Biochemist: The target is a fatty acid-binding protein-like protein from Leptinotarsa decemlineata: MVQISGRYQHVENVNFFELLKKTGATDEQASAGDKTRAIMTVALDGDRVRIKLEGFGEDIENHFVLGQESDEKLQKGIVSKTTVTKEGDTLKFVAKENGSETYSRLYKFTDSGLEVIMNLEGFEAKRIYKRL

The starting design is a 73-residue minibinder: MTLEELLDEAARRYEIFKRAGGPDDALVRFLADIVLDLAADAAASDDEEEREIFKELLRSFIRFLDKELKKKQ

Predicted starting complex, target first:
């Protein structure tokens, strides 16, 4: 059984250069954006999940109750209506706007760490974290 | 514009895009998560070269958002 609660150091990205290029960014800008910085703290207590991200100016901390829609805080006060569900060692985040799903991502926990996975039409991007 | 002003502008434009709703928002949301986080980190830095690179990335992202918003209309 993998322990979900922990501190995680962002150590690798997968396909971020390609994603940043989709904005019209130059190779130099996309390379600069393909960096690892954040520390994530995850605490799972019963059906309550707390996720804190550090390394982006002000820290951002979010609180979820599994299966219940919560206000997820993003950068600059942006709020998303997000429901988190858990299946085994995976947390699935589903965001809705006006009642319709607009975004989802997976947090897959392993013995070595955590992968934040986004599947886009034929394209997969990841942020890979090592357990501290 | 300063990095901080561009970051505020990008966030505001993303909010408009997000509230417009519709299918295929996943790419834009994922890019917003990456770009806004990186720019916020750069804004906390005194590294002027890094700050200038992320200002240009924010400008590119704003143009991208405008283009994607037009597709919703």

How does it sit?

Structural biologist: Its three helices all meet the target. Helix 1 runs along target K76 and I78. Helix 2 sets F30, L31 and I34 into a largely hydrophobic patch that includes target F16, L19 and M118, while its D37 and D41 reach target Q75 and R37. Helix 3 lies against target L20, T23 and Q29. These structures and all the binding outcomes are computational estimates, with nothing measured.

Biochemist: What happens with L7F/R29Y?

Structural biologist: The modelled interaction gets stronger, and this becomes the working design. F7 keeps the contact with target K76 and adds Q75. Y29 gives up arginine's salt bridge to target E72 and hydrogen bond to S80, settling against E97, T102 and Y103. It also removes a positive charge near target R105, which may relieve repulsion, though either edit could supply the gain.

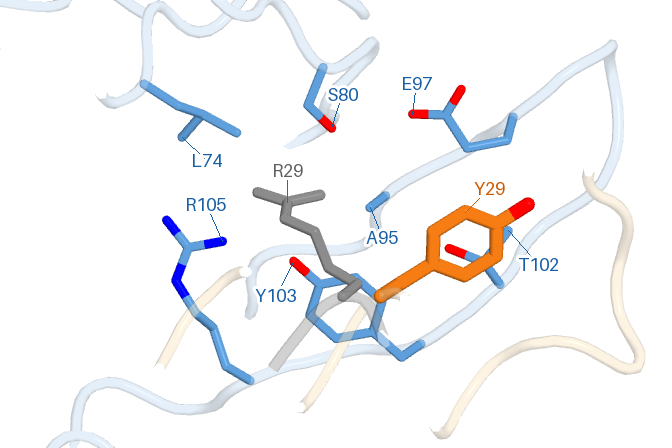
R29Y near target E97, Y103 and R105, with the old side chain gray, the new one orange and target residues blue. Each close-up shows one of several predicted models, with close polar atoms joined by dashes; a bond that most other predictions lack is treated as absent in the text.

Biochemist: And A26V/V35M on top of that?

Structural biologist: The modelled interaction is much weaker. Binder A26 only grazes target T102 and L120, as binder V35 does target L20. Larger side chains may not fit, but the mutant has no reliable placement to show it.

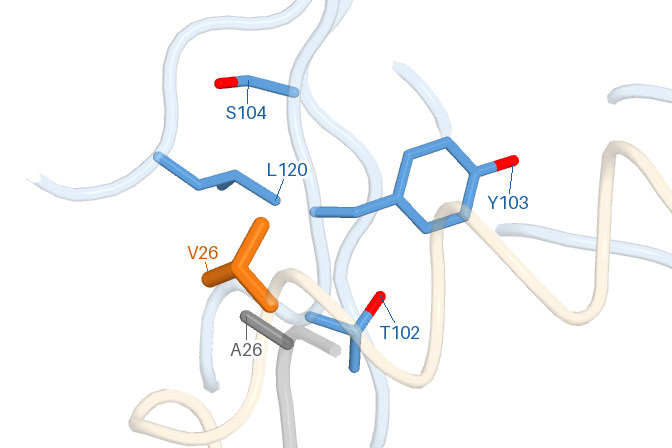
A26V beside target T102, Y103 and L120.

Biochemist: What about I34W/S60H?

Structural biologist: It greatly weakens the modelled interaction, leaving no trustworthy arrangement. I34 nestles among target F16, L19 and M118, where tryptophan could be too bulky. S60 only skims the target around T23, but histidine there may also contribute.

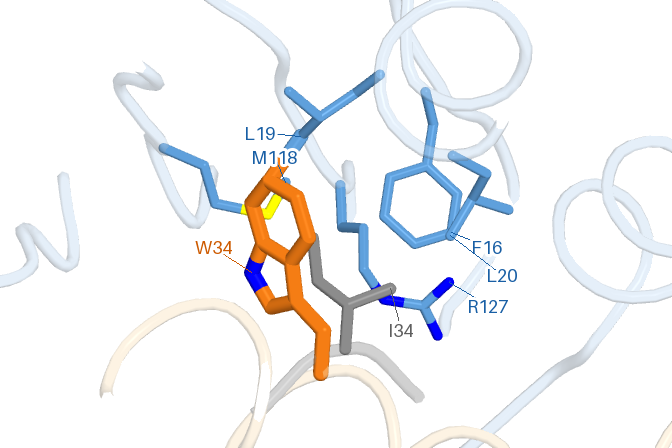
I34W among target F16, L19 and M118.

Biochemist: How does K18R/F30Q fare?

Structural biologist: The modelled interaction strengthens, so both edits join the working design. R18 preserves lysine's contacts, including the salt bridge to target E97 and hydrogen bond to the V79 backbone. Q30 stays against target Y103 and trades M118, N119 and L120 for L19. These contacts don't readily explain the gain.

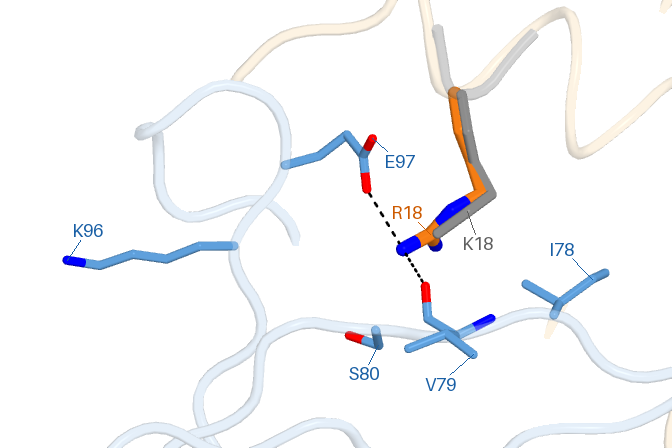
K18R beside target I78, V79 and E97.

Biochemist: What does D41Q/E56S do?

Structural biologist: It makes the modelled interaction weaker. Neutral Q41 still touches target T36 and F56 but loses the salt bridge and hydrogen bonds to R37, a plausible cost. S56 keeps the contact with target Q29.

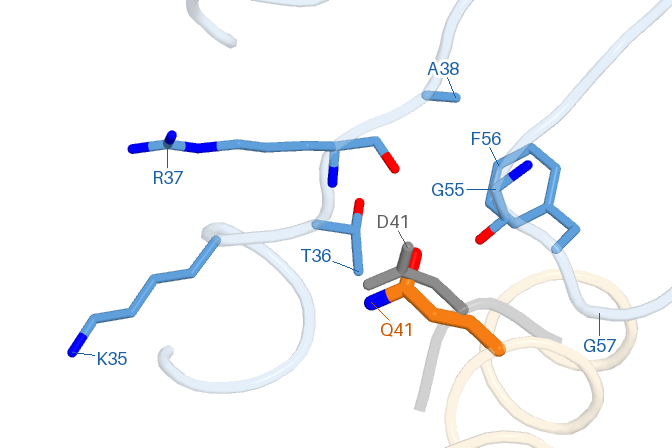
D41Q near target T36, R37 and F56.

Biochemist: And E52R/E56S?

Structural biologist: Here too the modelled interaction weakens. Position 52, previously without a lasting contact, gains a salt bridge to target E28, and S56 hydrogen-bonds to target Q29. Elsewhere, binder D33 loses its hydrogen bond to target Y103, perhaps offsetting those gains. This mutant shares E56S with the previous one, but neither isolates it.

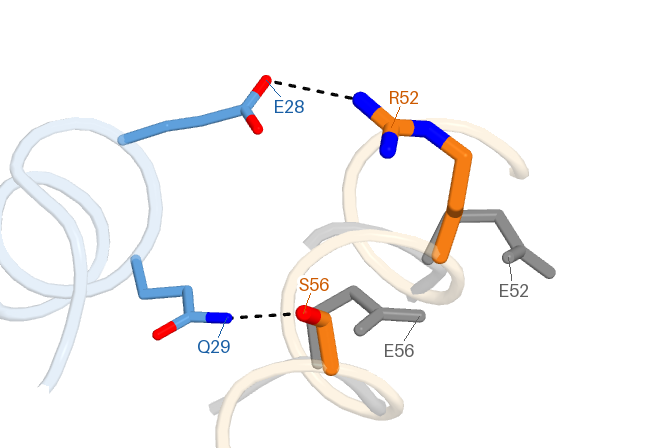
E52R and E56S with target E28 and Q29.

Biochemist: What comes of D33E/L38A?

Structural biologist: A weaker modelled interaction. E33 retains the salt bridge to target R127 but loses the backbone hydrogen bond with it and the hydrogen bond to Y103, suggesting that length matters as well as charge. A38 still meets target G33, with less hydrophobic bulk.

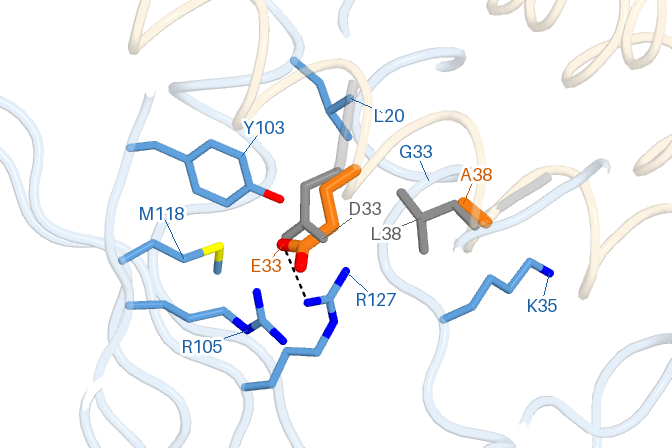
D33E and L38A with target G33, Y103 and R127.

Biochemist: How about I34V/A40I?

Structural biologist: The modelled interaction gets far weaker. Valine, a carbon smaller, keeps target F16 and M118 but no longer reaches L19 or L20. I40 adds target G55 and Q75, while binder D37 loses contact with target F56. Looser packing at 34 or crowding at 40 could be responsible.

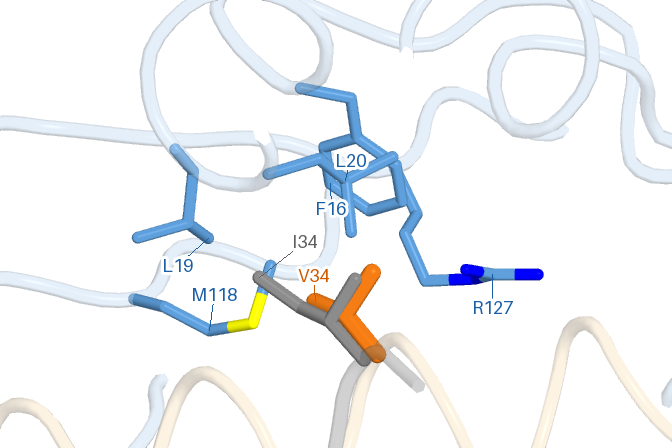
I34V among target F16, L19, L20 and M118.

Biochemist: And E15R/L27Q?

Structural biologist: That weakens the modelled interaction. R15 stays on target I78 and adds a hydrogen bond to the K76 backbone, while Q27 keeps leucine's neighbours, target K22 and L120. The contacts leave the decline unexplained.

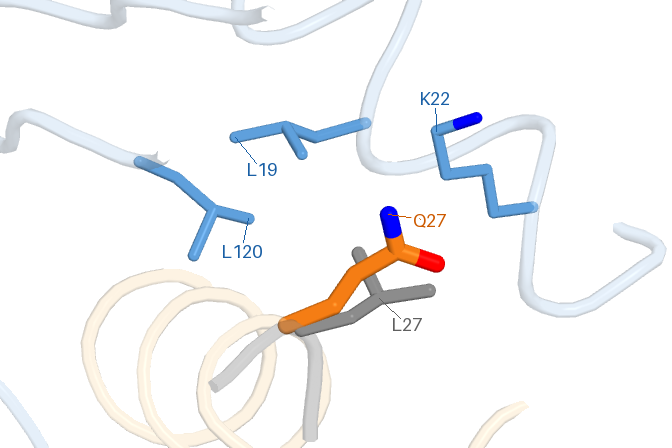
L27Q near target L19, K22 and L120.

Biochemist: What happens with F7K/A26L?

Structural biologist: The modelled interaction is far weaker, with no dependable binding geometry. Lysine replaces a ring lying against target Q75 and K76, and might repel the latter. This is also another enlargement of binder A26, consistent with limited room near target T102 and L120.

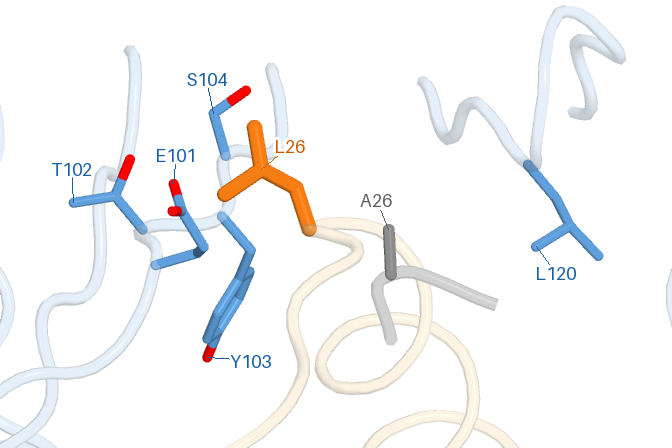
A26L beside target T102, Y103 and L120.

Biochemist: What about A11E/Q30F?

Structural biologist: The modelled interaction weakens sharply. E11 touches target I78 as well as K76, and the restored F30 regains target M118 and L120. However, binder D33 loses its hydrogen bonds with target Y103 and R127. Glutamine at 30 may suit that polar network better, but A11E prevents a clean comparison.

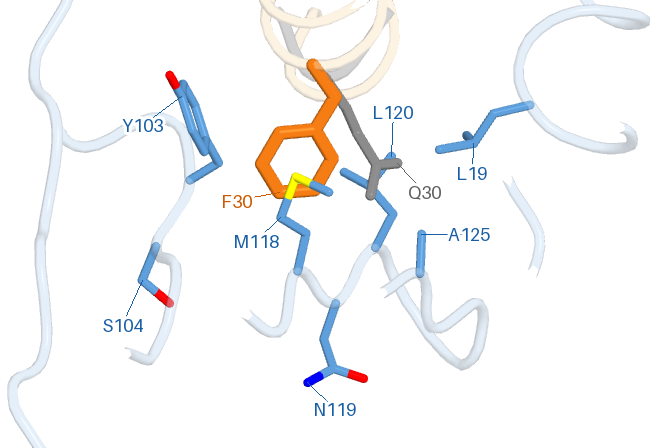
Q30F among target L19, Y103, M118 and L120.

Biochemist: And D37Q/F61Q?

Structural biologist: It gives a much weaker modelled interaction. D37 rests against target F56, hydrogen-bonds to Q75 and forms a salt bridge with R127, whereas Q37 makes only glancing contacts. Q61 gains a hydrogen bond to target T23, apparently too little to compensate.

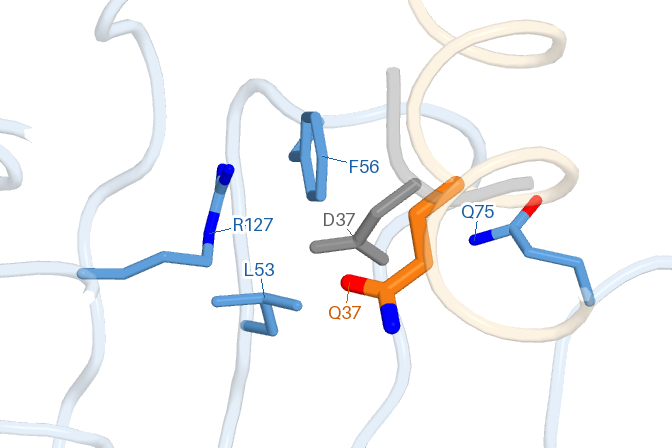
D37Q near target F56, Q75 and R127.

Biochemist: How does F7M/L57V turn out?

Structural biologist: The modelled interaction becomes much weaker. M7 holds target K76 but lets go of Q75, and the shorter V57 meets target Q29 instead of L20. Both edits give up packing, so either may matter.

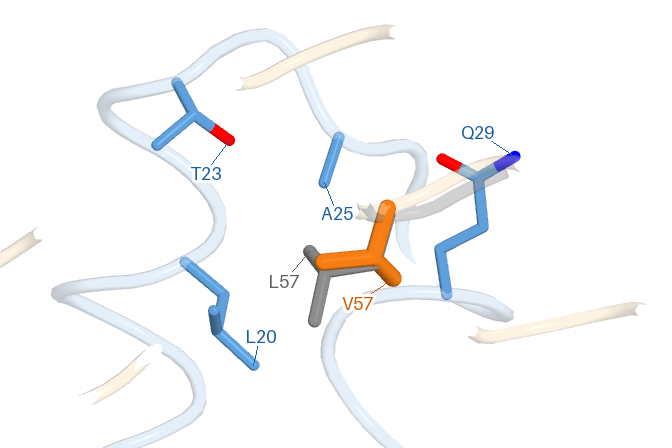
L57V near target L20, T23 and Q29.

Biochemist: What does D37V/F61K do?

Structural biologist: It leaves the modelled interaction far weaker and the binder's position uncertain. Valine cannot reproduce aspartate's polar bonds to target Q75 and R127. F61 hardly reaches target T23, so lysine there might instead disturb the binder's own packing.

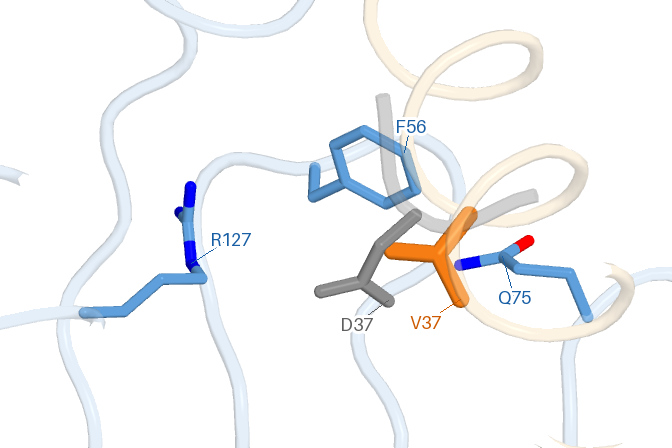
D37V beside target F56, Q75 and R127.

Biochemist: And D33Q/I34L?

Structural biologist: The modelled interaction weakens greatly. Q33 keeps the hydrogen bond to target Y103 but loses the R127 salt bridge. L34, branched differently from isoleucine, loses target M118. Binder D37 also loses its hold on target F56 and Q75, so the disturbance seems to spread along helix 2.

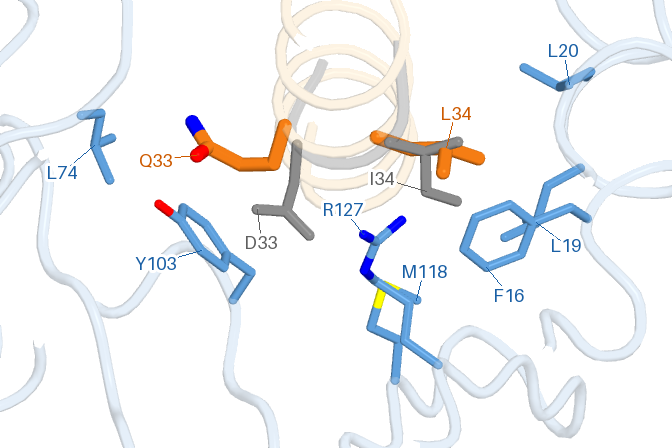
D33Q and I34L with target F16, Y103, M118 and R127.

Biochemist: What about E50S/F54G?

Structural biologist: A far weaker modelled interaction results. E50's salt bridge to target R37 disappears, as does F54's packing against target A32 and G33, and neither replacement makes a lasting contact. Glycine may also destabilize helix 3.

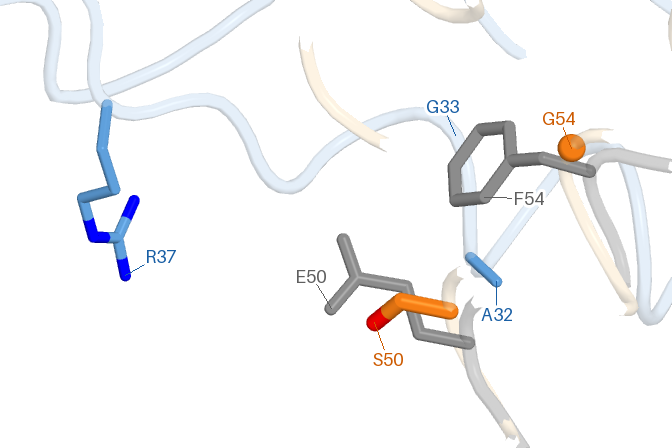
E50S and F54G with target A32, G33 and R37.

Biochemist: How does I34V/A40V fare?

Structural biologist: The modelled interaction is much weaker than the working design's. V34 keeps target L19 this time but again misses L20, while V40 adds target Q75 to F56. Binder D33 also loses target Y103. Both I34V mutants enlarge position 40, so the two effects remain entangled.

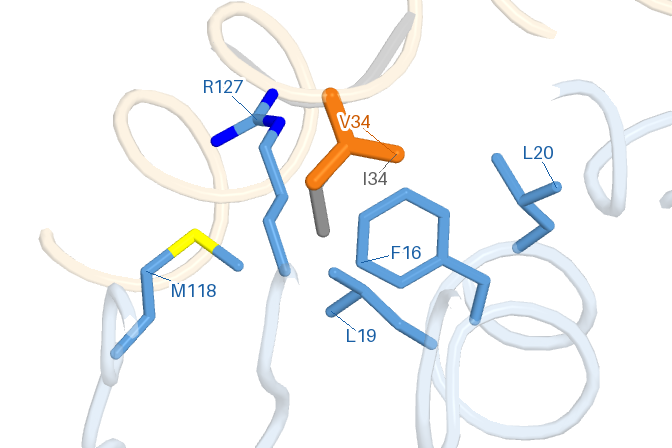
I34V with target F16, L19, L20 and M118.

Biochemist: And L31F/F61Y?

Structural biologist: The modelled interaction gets far weaker, and no convincing complex emerges. L31 fits against target L19 and T23, where a rigid ring might clash. Tyrosine adds a hydroxyl at 61, also near target T23, and its share is unknown.

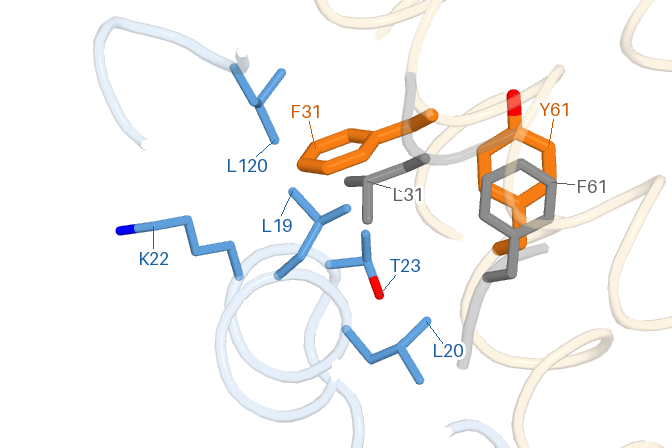
L31F and F61Y near target L19, K22 and T23.

Biochemist: Which design comes out best overall?

Structural biologist: The one carrying L7F/K18R/R29Y/F30Q, with a confidently predicted interface and a far stronger modelled interaction than the start: MTLEELFDEAARRYEIFRRAGGPDDALVYQLADIVLDLAADAAASDDEEEREIFKELLRSFIRFLDKELKKKQ

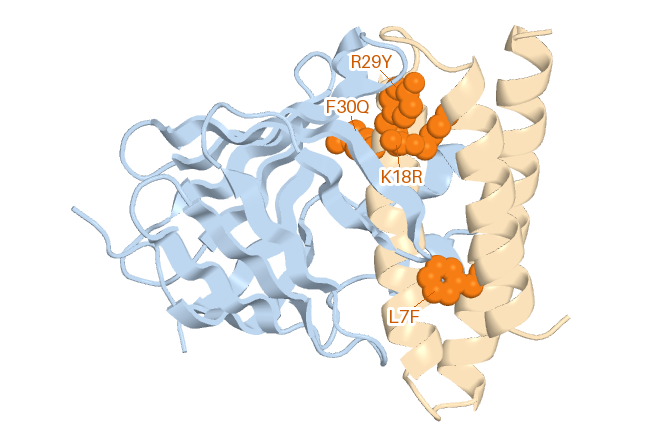
The final complex, with the target pale blue, the binder pale orange and the side chains from L7F/K18R/R29Y/F30Q as orange spheres.

Biochemist: So what does this target want from a binder?

Structural biologist: The edits come in pairs, so individual preferences are inferences. On helix 2, the predictions favor closely fitted aliphatic side chains beside short acidic ones. Binder L31 and I34 cover the patch around target F16, L19, L20 and M118. Binder D33 and D37 share target R127 and hydrogen-bond to Y103 and Q75, while binder D41, joined by E50 from helix 3, pairs with target R37.

Around that core, they favor an aromatic ring at 7 against target Q75 and K76, a long positive side chain at 18 for target E97, and tyrosine at 29 with glutamine at 30 beside target Y103. Binder F54 and L57 supply hydrophobic packing from helix 3.

They disfavor enlarging binder positions 26, 31 or 40, reshaping I34, neutralizing those acids, or trimming F54 and L57. New contacts at the edge are not expected to pay if the central ones suffer.